# Tuning a minibinder against a Helicobacter pylori restriction subunit

A leucine at the very end of the target chain sits beside a patch of aromatic and aliphatic side chains, with polar residues around the rim. The target is restriction endonuclease subunit S from Helicobacter pylori, possibly just one domain of it, and the binder is a 67-residue helical miniprotein. Every structure and outcome here is a model's prediction, not an experimental result.

Target: RLGDICEIGNGGAYETLIVENGDFKLISLNSIDIDGNLKNTMKRVNFYDNSLKQDDIVMVLSDVAHGDFLGLCAVIPSNDYVLNQRMGRLRIRNDCINILFLRLYINANQKYFKMQGQGSSQLNLSKKAIEDFEILLPPLDEQIAIANIL

Starting binder: MLSVRSIRILIQFLRAIFDRRGGRGDEDDEEIEELLEEMEQRIRNSDFGDEDMVEAARRIMRLIRRR

The predicted pose of the binder on its target:
């Protein structure tokens, strides 16, 4: 289960702290594109709360209507990011998992996350739904090989 | 060297990436679908070399990225 391999957390409610020229990038619902990549432009804040570190995964926990972004995730490339609420953080607990492979695995199985969304017009993922995601891992060297091809 | 399970995962990932972008119905999309179907057929029949599968996967990614 994903909950056995990752520590899962949430961001803070920082919408009122957004500034135009902040030193730190704020990961919010609009920060991940449909391909599961961080967008080039992001909102900013002038503080760091240690919510995100390099190689954390961030995941969309809320979406509207059809849930097209629900469960999509991206890898954090550096230590200058802060996590907003309605976004999840996944941090691997051990070194048996390649982070790029995990991102690919989660994004390839978005159908599960869309089916787990709670609500009608606004869908939300629970921590339990994320933790309960079944994951079958090949050996680490094969994970790395797959990630390098893609 | 990739195991059969890992090649199945690779195919699953490729199909998910292709499907999420949405098809444009052009010749590149037709080639991607043919390559995926061939990979799926070969893995089902246990008739593959991992170098051939990796080459096919890289071709698919090159076609996807031309967009």
């Amino acid at each position: 289960r994903l909950g056995d391999i990752c520590e899962i957390g949430n961001g803070g409610a920082y919408e009122t702290l957004i500034v135009e020229n902040g030193d730190f990038k704020l990961i919010s619902l609009n920060s991940i594109d449909i391909d599961g990549n961080l967008k080039n432009t992001m909102k900013r804040v002038n503080f760091y709360d240690n919510s995100l570190k390099q190689d954390d995964i961030v995941m969309v926990l809320s979406d509207v209507a059809h849930g097209d972004f629900l469960g999509l995730c991206a890898v954090i490339p550096s230590n200058d990011y802060v996590l907003n609420q309605r976004m999840g953080r996944l941090r691997i607990r051990n070194d048996c998992i390649n982070i790029l492979f995990l991102r690919l695995y989660i994004n390839a199985n978005q159908k599960y996350f869309k089916m787990q969304g709670q609500g009608s017009s606004q869908l939300n993922l629970s921590k339990k739904a994320i933790e309960d995601f079944e994951i079958l891992l090949p050996p680490l060297d094969e994970q790395i090989a797959i990630a390098n091809i893609l | 060297m990739l195991s059969v399970r890992s090649i199945r995962i690779l195919i699953q990932f490729l199909r998910a990436i292709f499907d999420r972008r949405g098809g444009r119905g052009d010749e590149d999309d037709e080639e991607i679908e043919e390559l995926l179907e061939e990979m799926e057929q070969r893995i089902r029949n246990s008739d593959f070399g991992d170098e051939d599968m990796v080459e096919a996967a890289r071709r698919i990614m090159r076609l996807i990225r031309r967009r």

Mutations are always in the binder. Each variant is built on and compared with the reference, the best design so far.

## Variant 1

M1S changes a loop residue that grazes target E142, R5F a helix 1 residue that brushes L137 and P138, and D47T a loop residue without steady target contact. Should these mutations be kept?

Prediction: Yes, they seem to boost binding, and this becomes the reference. F5 rests on target L136 and P138, while the other two positions behave as before. An aromatic ring plausibly suits this nonpolar loop better than a charge, though the three effects cannot be separated.

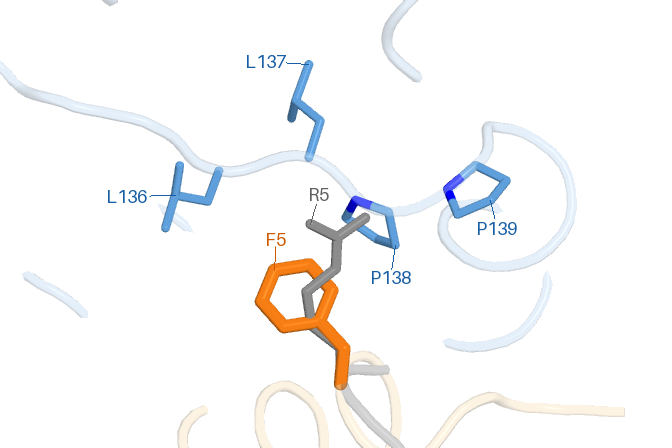
R5F beside target L136, L137, P138 and P139, with the old side chain gray, the new one orange and the target blue. The close-ups each come from a single predicted structure, whose polar contacts are dashed; a bond that most other predictions lack is treated as absent in the text.

## Variant 2

L10Y, F13L and M61L come together. Binder L10 lies against target I149 and L150, M61 meets L150, and F13 nestles among F101, L104, Y105, A108, I146 and L150. Does this variant bind worse than the reference?

Prediction: Yes, far worse. Y10 and L61 both touch I149 and L150, but L13 retains only L150. Leucine probably underfills the space the ring occupied.

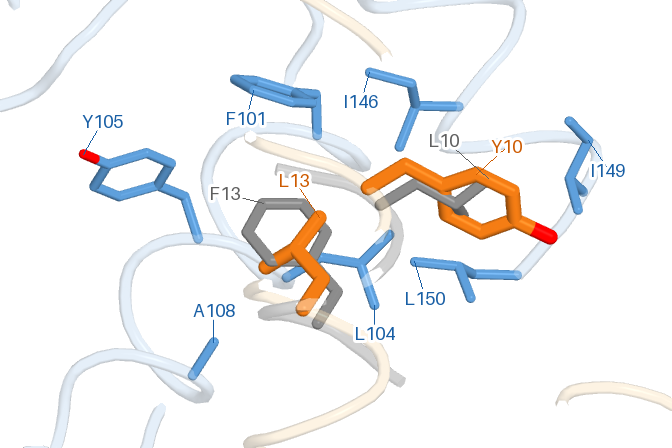
F13L and L10Y with target F101, L104, Y105, A108, I146, I149 and L150.

## Variant 3

F5Y and F13Y add hydroxyls to the rings on target L136 and P138 and in the hydrophobic patch. S6N replaces a serine that hydrogen-bonds to target E142. What is the verdict?

Prediction: Unfavourable; computed binding falls sharply. Y5 and N6 hydrogen-bond to the target backbone. Y13 bonds to R103 but leaves F101, Y105 and I146, suggesting that its hydroxyl draws the ring out of place.

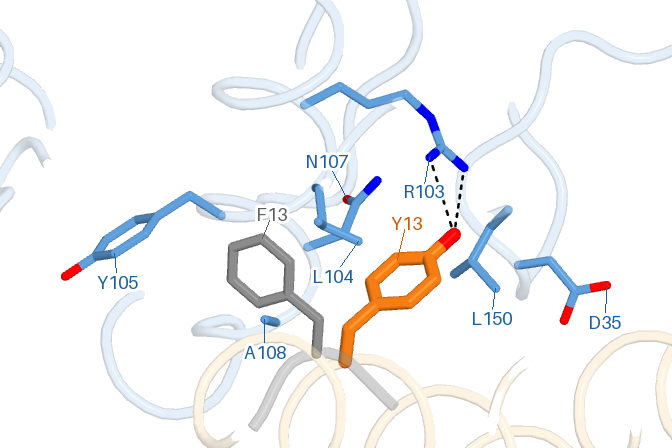
F13Y with target R103, L104, Y105, N107, A108 and L150.

## Variant 4

L2R, S3Y and S6K alter the binder residues around target E142: L2 leans on it, and both serines hydrogen-bond to it. Is binding up, down or flat?

Prediction: Down, by a wide margin. R2 and Y3 find no steady partner, and K6 lies on target I149. Neither positive charge pairs with E142, so close fit seems to matter more here than opposite charge.

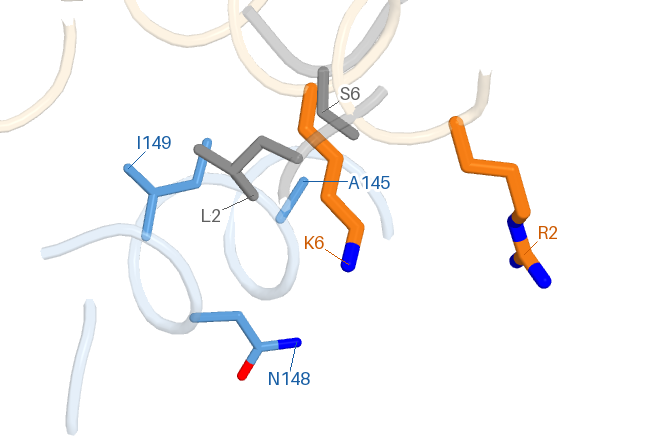
S6K and L2R near target A145, N148 and I149, with the old binder laid onto the new pose.

## Variant 5

L14R, A16L and R21H affect helix 1. Binder L14 touches target L150, A16 sits against A108, and R21 forms a salt bridge with target D35. Are they worth carrying forward?

Prediction: No, they seem to undermine binding severely. The binder cannot be placed with confidence, so its contacts are unknown. A charge beside L150, crowding at A108 or a lost salt bridge could each contribute.

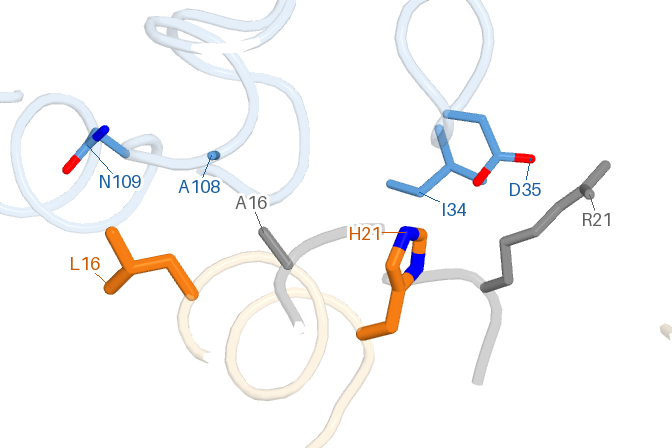
A16L and R21H near target I34, D35, A108 and N109.

## Variant 6

S6V replaces a hydrogen-bond donor to target E142, and L10F enlarges the side chain on I149 and L150. Is the result weaker than the reference?

Prediction: Yes, much weaker. V6 touches target P138, E142 and I146, and F10 adds I146, but neither position 6 nor S3's side chain now bonds to E142. Extra nonpolar contact apparently fails to repay that loss.

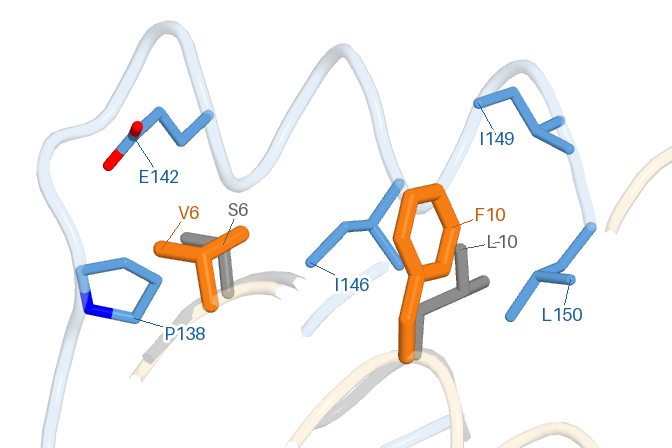
S6V and L10F with target P138, E142, I146, I149 and L150.

## Variant 7

This variant combines I9M, L10A and R20Q. Binder I9 touches target F101, P138 and I146, and L10 covers I149 and L150. R20 lies along target I34 and D35 and hydrogen-bonds to Q110 and the N107 backbone. How does it rate?

Prediction: Unfavourable; modelled binding goes down. M9 trades I146 for Y105, A10 reaches only I146, and Q20 keeps just the N107 bond. The shorter side chains at 10 and 20 are the likely cost.

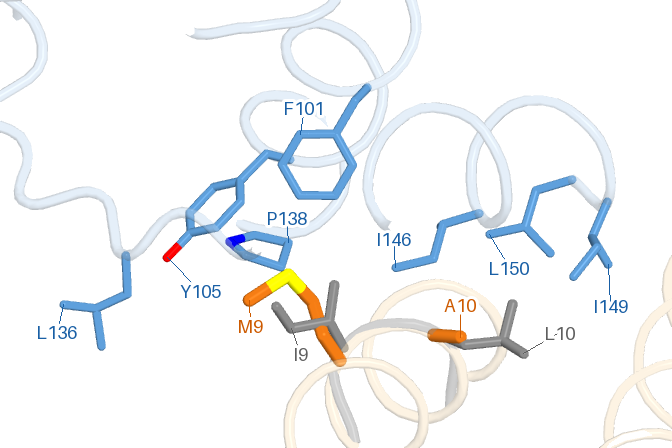
I9M and L10A with target F101, Y105, P138, I146, I149 and L150.

## Variant 8

I9L reshapes the side chain on target F101, P138 and I146, while G22K changes a loop residue with no lasting target contact. Does binding rise, fall or hold?

Prediction: It rises, and this becomes the reference. L9 touches target F101, Y105 and P138. K22 has no steady partner, but nearby binder R24 gains a salt bridge to target D35. Methionine made the same contacts at position 9, so leucine's shape or the loop change may be responsible.

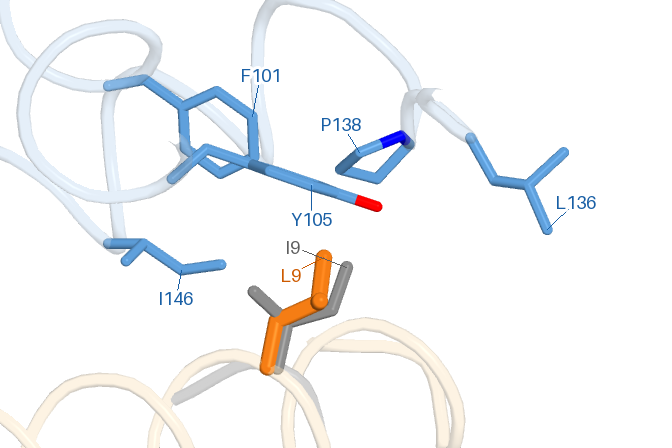
I9L with target F101, Y105, L136, P138 and I146.

## Variant 9

R8Q changes a residue that makes no steady target contact, and A16S the alanine against target A108. Should they be adopted?

Prediction: Optional; binding seems unaffected, and the reference stays. Q8 remains unengaged and S16 still meets A108, probably because serine is small enough to fit.

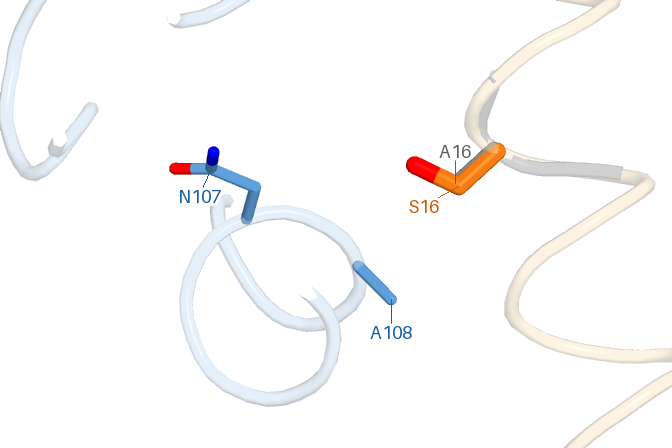
A16S beside target N107 and A108.

## Variant 10

I43L and M53Q lie in helices 2 and 3, where neither original residue steadily touches the target. Is this variant a poorer binder than the reference?

Prediction: Yes, poorer. The new residues also stay off the target, so contacts do not explain the result. The binder's own packing may be disturbed.

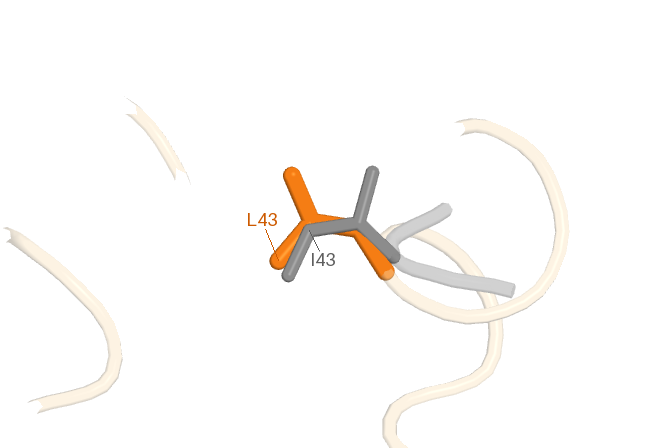
I43L, with no target residue close enough to draw.

## Variant 11

F5W enlarges the ring on target L136 and P138, F13E puts an acid in the hydrophobic patch, and A57Y replaces an alanine that skims I149. What verdict do they earn?

Prediction: Unfavourable; expected binding drops steeply. W5 touches target F101, Y105 and P138, and Y57 rests on I149. E13 forms a salt bridge with R103 but keeps only L104 and A108 of its old partners, probably a poor exchange for a buried ring.

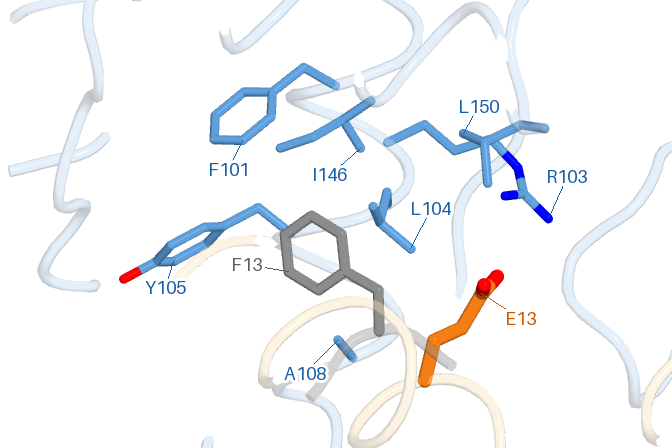
F13E with target F101, R103, L104, Y105, A108, I146 and L150.

## Variant 12

D29N and R67Q remove charges from helix 2 and the binder's tail, neither in steady contact with the target. Which way does binding move?

Prediction: It stays about flat, and the reference is retained. Both replacements remain off the interface, where these charges seem to matter little.

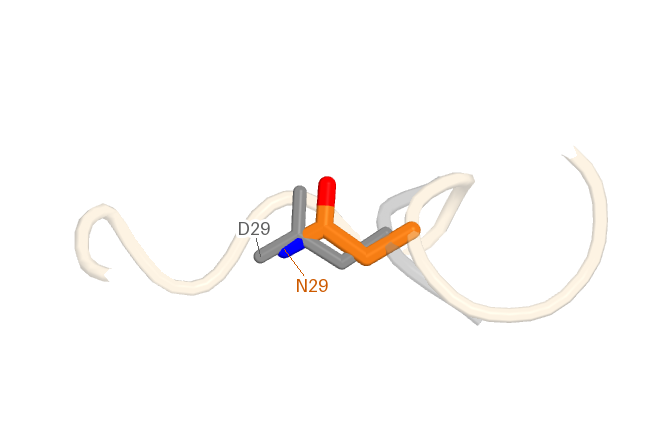
D29N, with no target residue within drawing range.

## Variant 13

S6F replaces the serine bonded to target E142, and M61V shortens a side chain on L150. Should this pair go forward?

Prediction: No, it seems to weaken binding. V61 still reaches L150, and F6 spreads over target E142, A145 and I146. However, E142 loses its bonds to position 6 and the S3 backbone, which may outweigh the added packing.

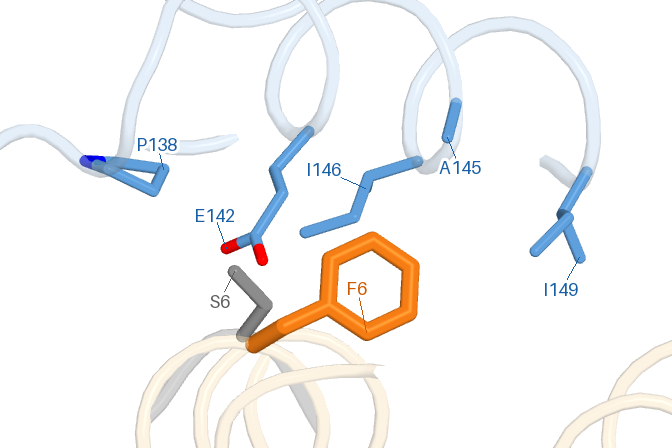
S6F with target P138, E142, A145, I146 and I149.

## Variant 14

F13N puts a small amide in place of the ring in the hydrophobic patch, and L14I alters its neighbour on target L150. Does binding suffer relative to the reference?

Prediction: Yes, greatly. I14 keeps L150, but N13 touches only A108 and L150, and binder Q12 loses its hydrogen bond to target N109. Asparagine is probably too small and polar for this spot.

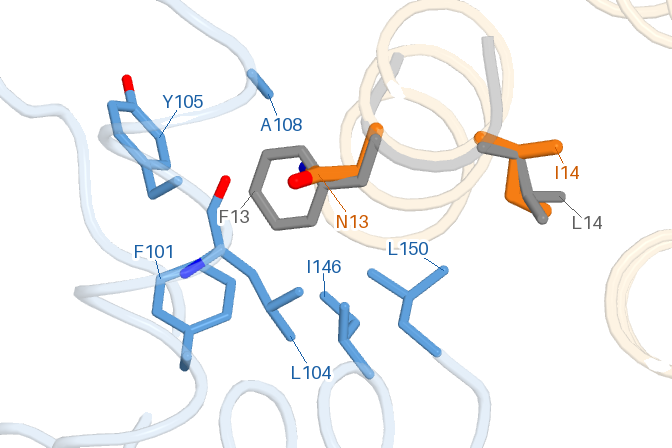
F13N and L14I with target F101, L104, Y105, A108, I146 and L150.

## Variant 15

F13R and L14H make the same two positions polar, replacing residues that share target L150. How should this pair be judged?

Prediction: Unfavourable; computed binding falls heavily. No reliable pose emerges, so contacts offer no explanation, though burying polar groups against a nonpolar surface is generally costly.

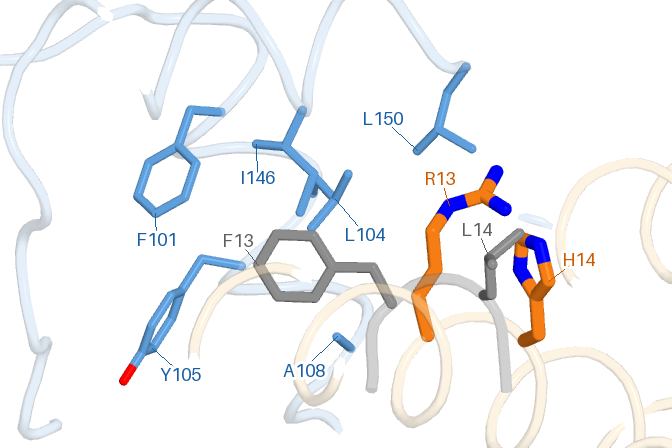
F13R and L14H near target F101, L104, Y105, A108, I146 and L150.

## Variant 16

F13L, in the hydrophobic patch, joins R20Q and R24L. Binder R20 hydrogen-bonds to target N107 and Q110, and R24 pairs with target D35. Is binding higher, lower or level?

Prediction: Lower. L13 holds only Y105 and L150, Q20 bonds to the N107 and A108 backbone but not Q110, and L24 loses the salt bridge. Thinner packing and lost polar links may both count.

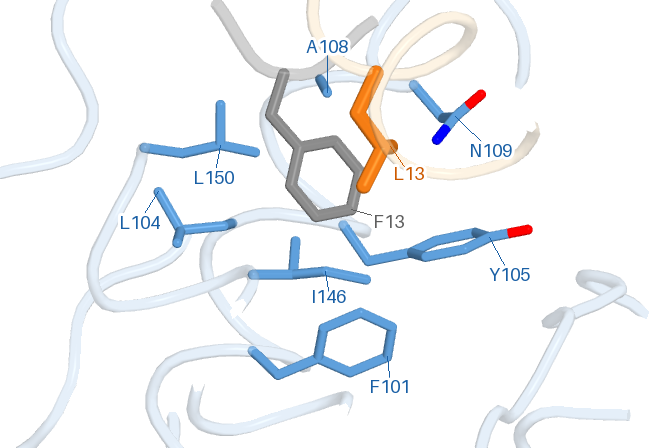
F13L with target F101, L104, Y105, A108, I146 and L150.

## Variant 17

F13R, R20H and R24Y revisit the residues facing the target's hydrophobic patch, its N107 and Q110, and its D35, respectively. Do they merit keeping?

Prediction: No, they seem to damage binding badly. R13 touches only A108 and L150, H20 merely grazes target I34 and D35, and Y24 has no steady partner. The patch and its polar rim appear to loosen together.

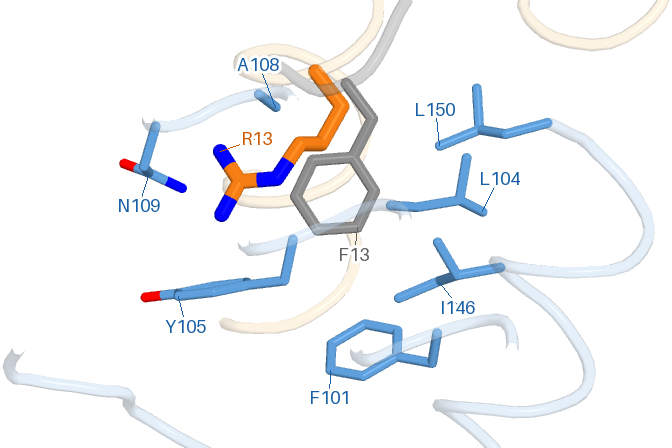
F13R with target F101, L104, Y105, A108, I146 and L150.

## Variant 18

L9Y enlarges the residue on target F101, Y105 and P138, F13E charges the position in the hydrophobic patch, and R58I changes a helix 3 residue on I149. Does this fall short of the reference?

Prediction: Yes, far short. Y9 swaps P138 for I146 and bonds to the Y105 backbone, and I58 keeps I149. E13 retains only L104 and L150, so a neighbouring aromatic apparently cannot stand in for F13.

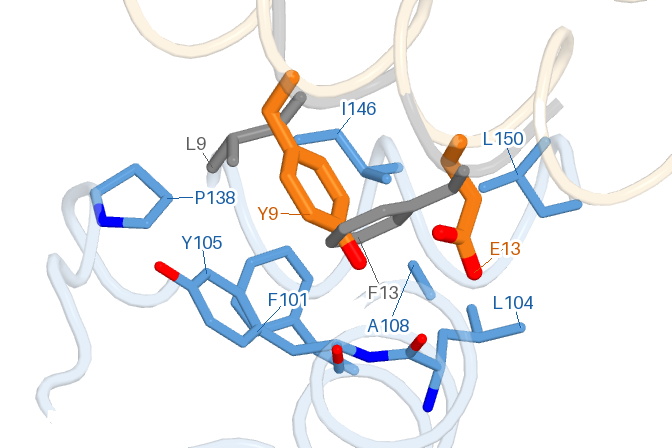
F13E and L9Y with target F101, L104, Y105, A108, P138, I146 and L150.

## Variant 19

Q12M replaces the glutamine bonded to target N109, L14F enlarges a contact with L150, and R20E reverses the charge by N107 and Q110. What is the verdict on these?

Prediction: Unfavourable; modelled binding is much reduced. M12 moves onto target Y105 and F14 stays on L150, but E20 has no steady partner and binder R24 loses its salt bridge. Glutamate cannot donate arginine's hydrogen bonds, and target D35 may repel it.

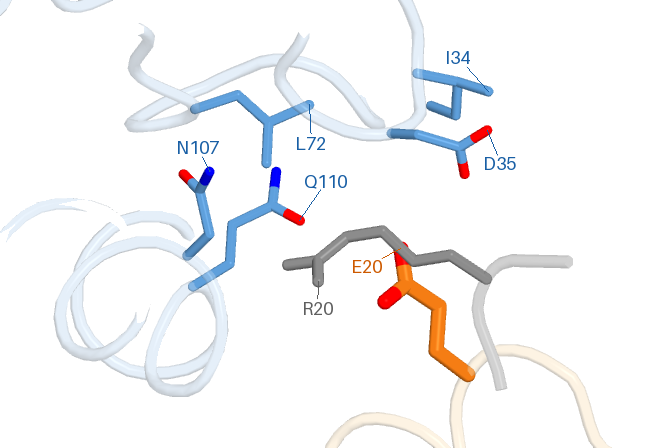
R20E with target I34, D35, L72, N107 and Q110.

## The best design

Variant 8 is the best overall, carrying M1S, R5F, I9L, G22K and D47T. It is predicted to bind better than the start, with a confidently modelled interface.

Final binder: SLSVFSIRLLIQFLRAIFDRRKGRGDEDDEEIEELLEEMEQRIRNSTFGDEDMVEAARRIMRLIRRR

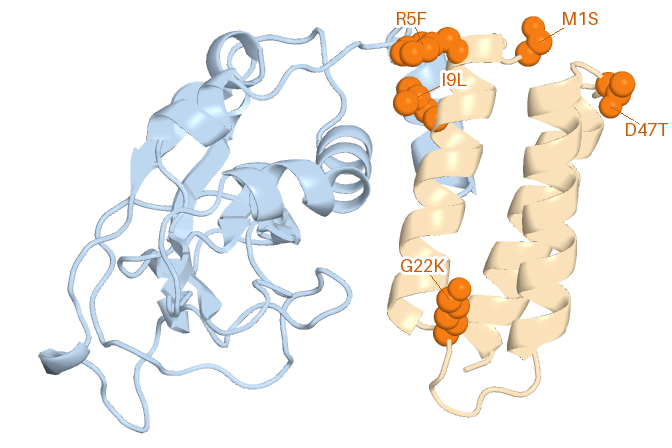
The whole final complex, with the target pale blue, the binder pale orange and side chains that differ from the start as orange spheres.

## What this target wants

The predictions favour a hydrophobic face on helix 1, centred on F13 among target F101, L104, Y105, A108, I146 and L150. Every variant replacing that ring fares worse, although each carries other mutations too. Around it, they favour phenylalanine at 5 on target L136 and P138, leucines at 9, 10 and 14, and a small residue at 16. Binder V54, R58 and M61 help cover target I149 and L150.

At the edges, the predictions favour serines at 3 and 6 for target E142, glutamine at 12 for N109, arginine at 20 for N107 and Q110, and arginines at 21 and 24 for D35. They argue against polar or smaller residues at 13, larger ones at 6, and trading rim hydrogen bonds for nonpolar contact. Even positions off the interface deserve care, since the paired change at 43 and 53 lowers predicted binding.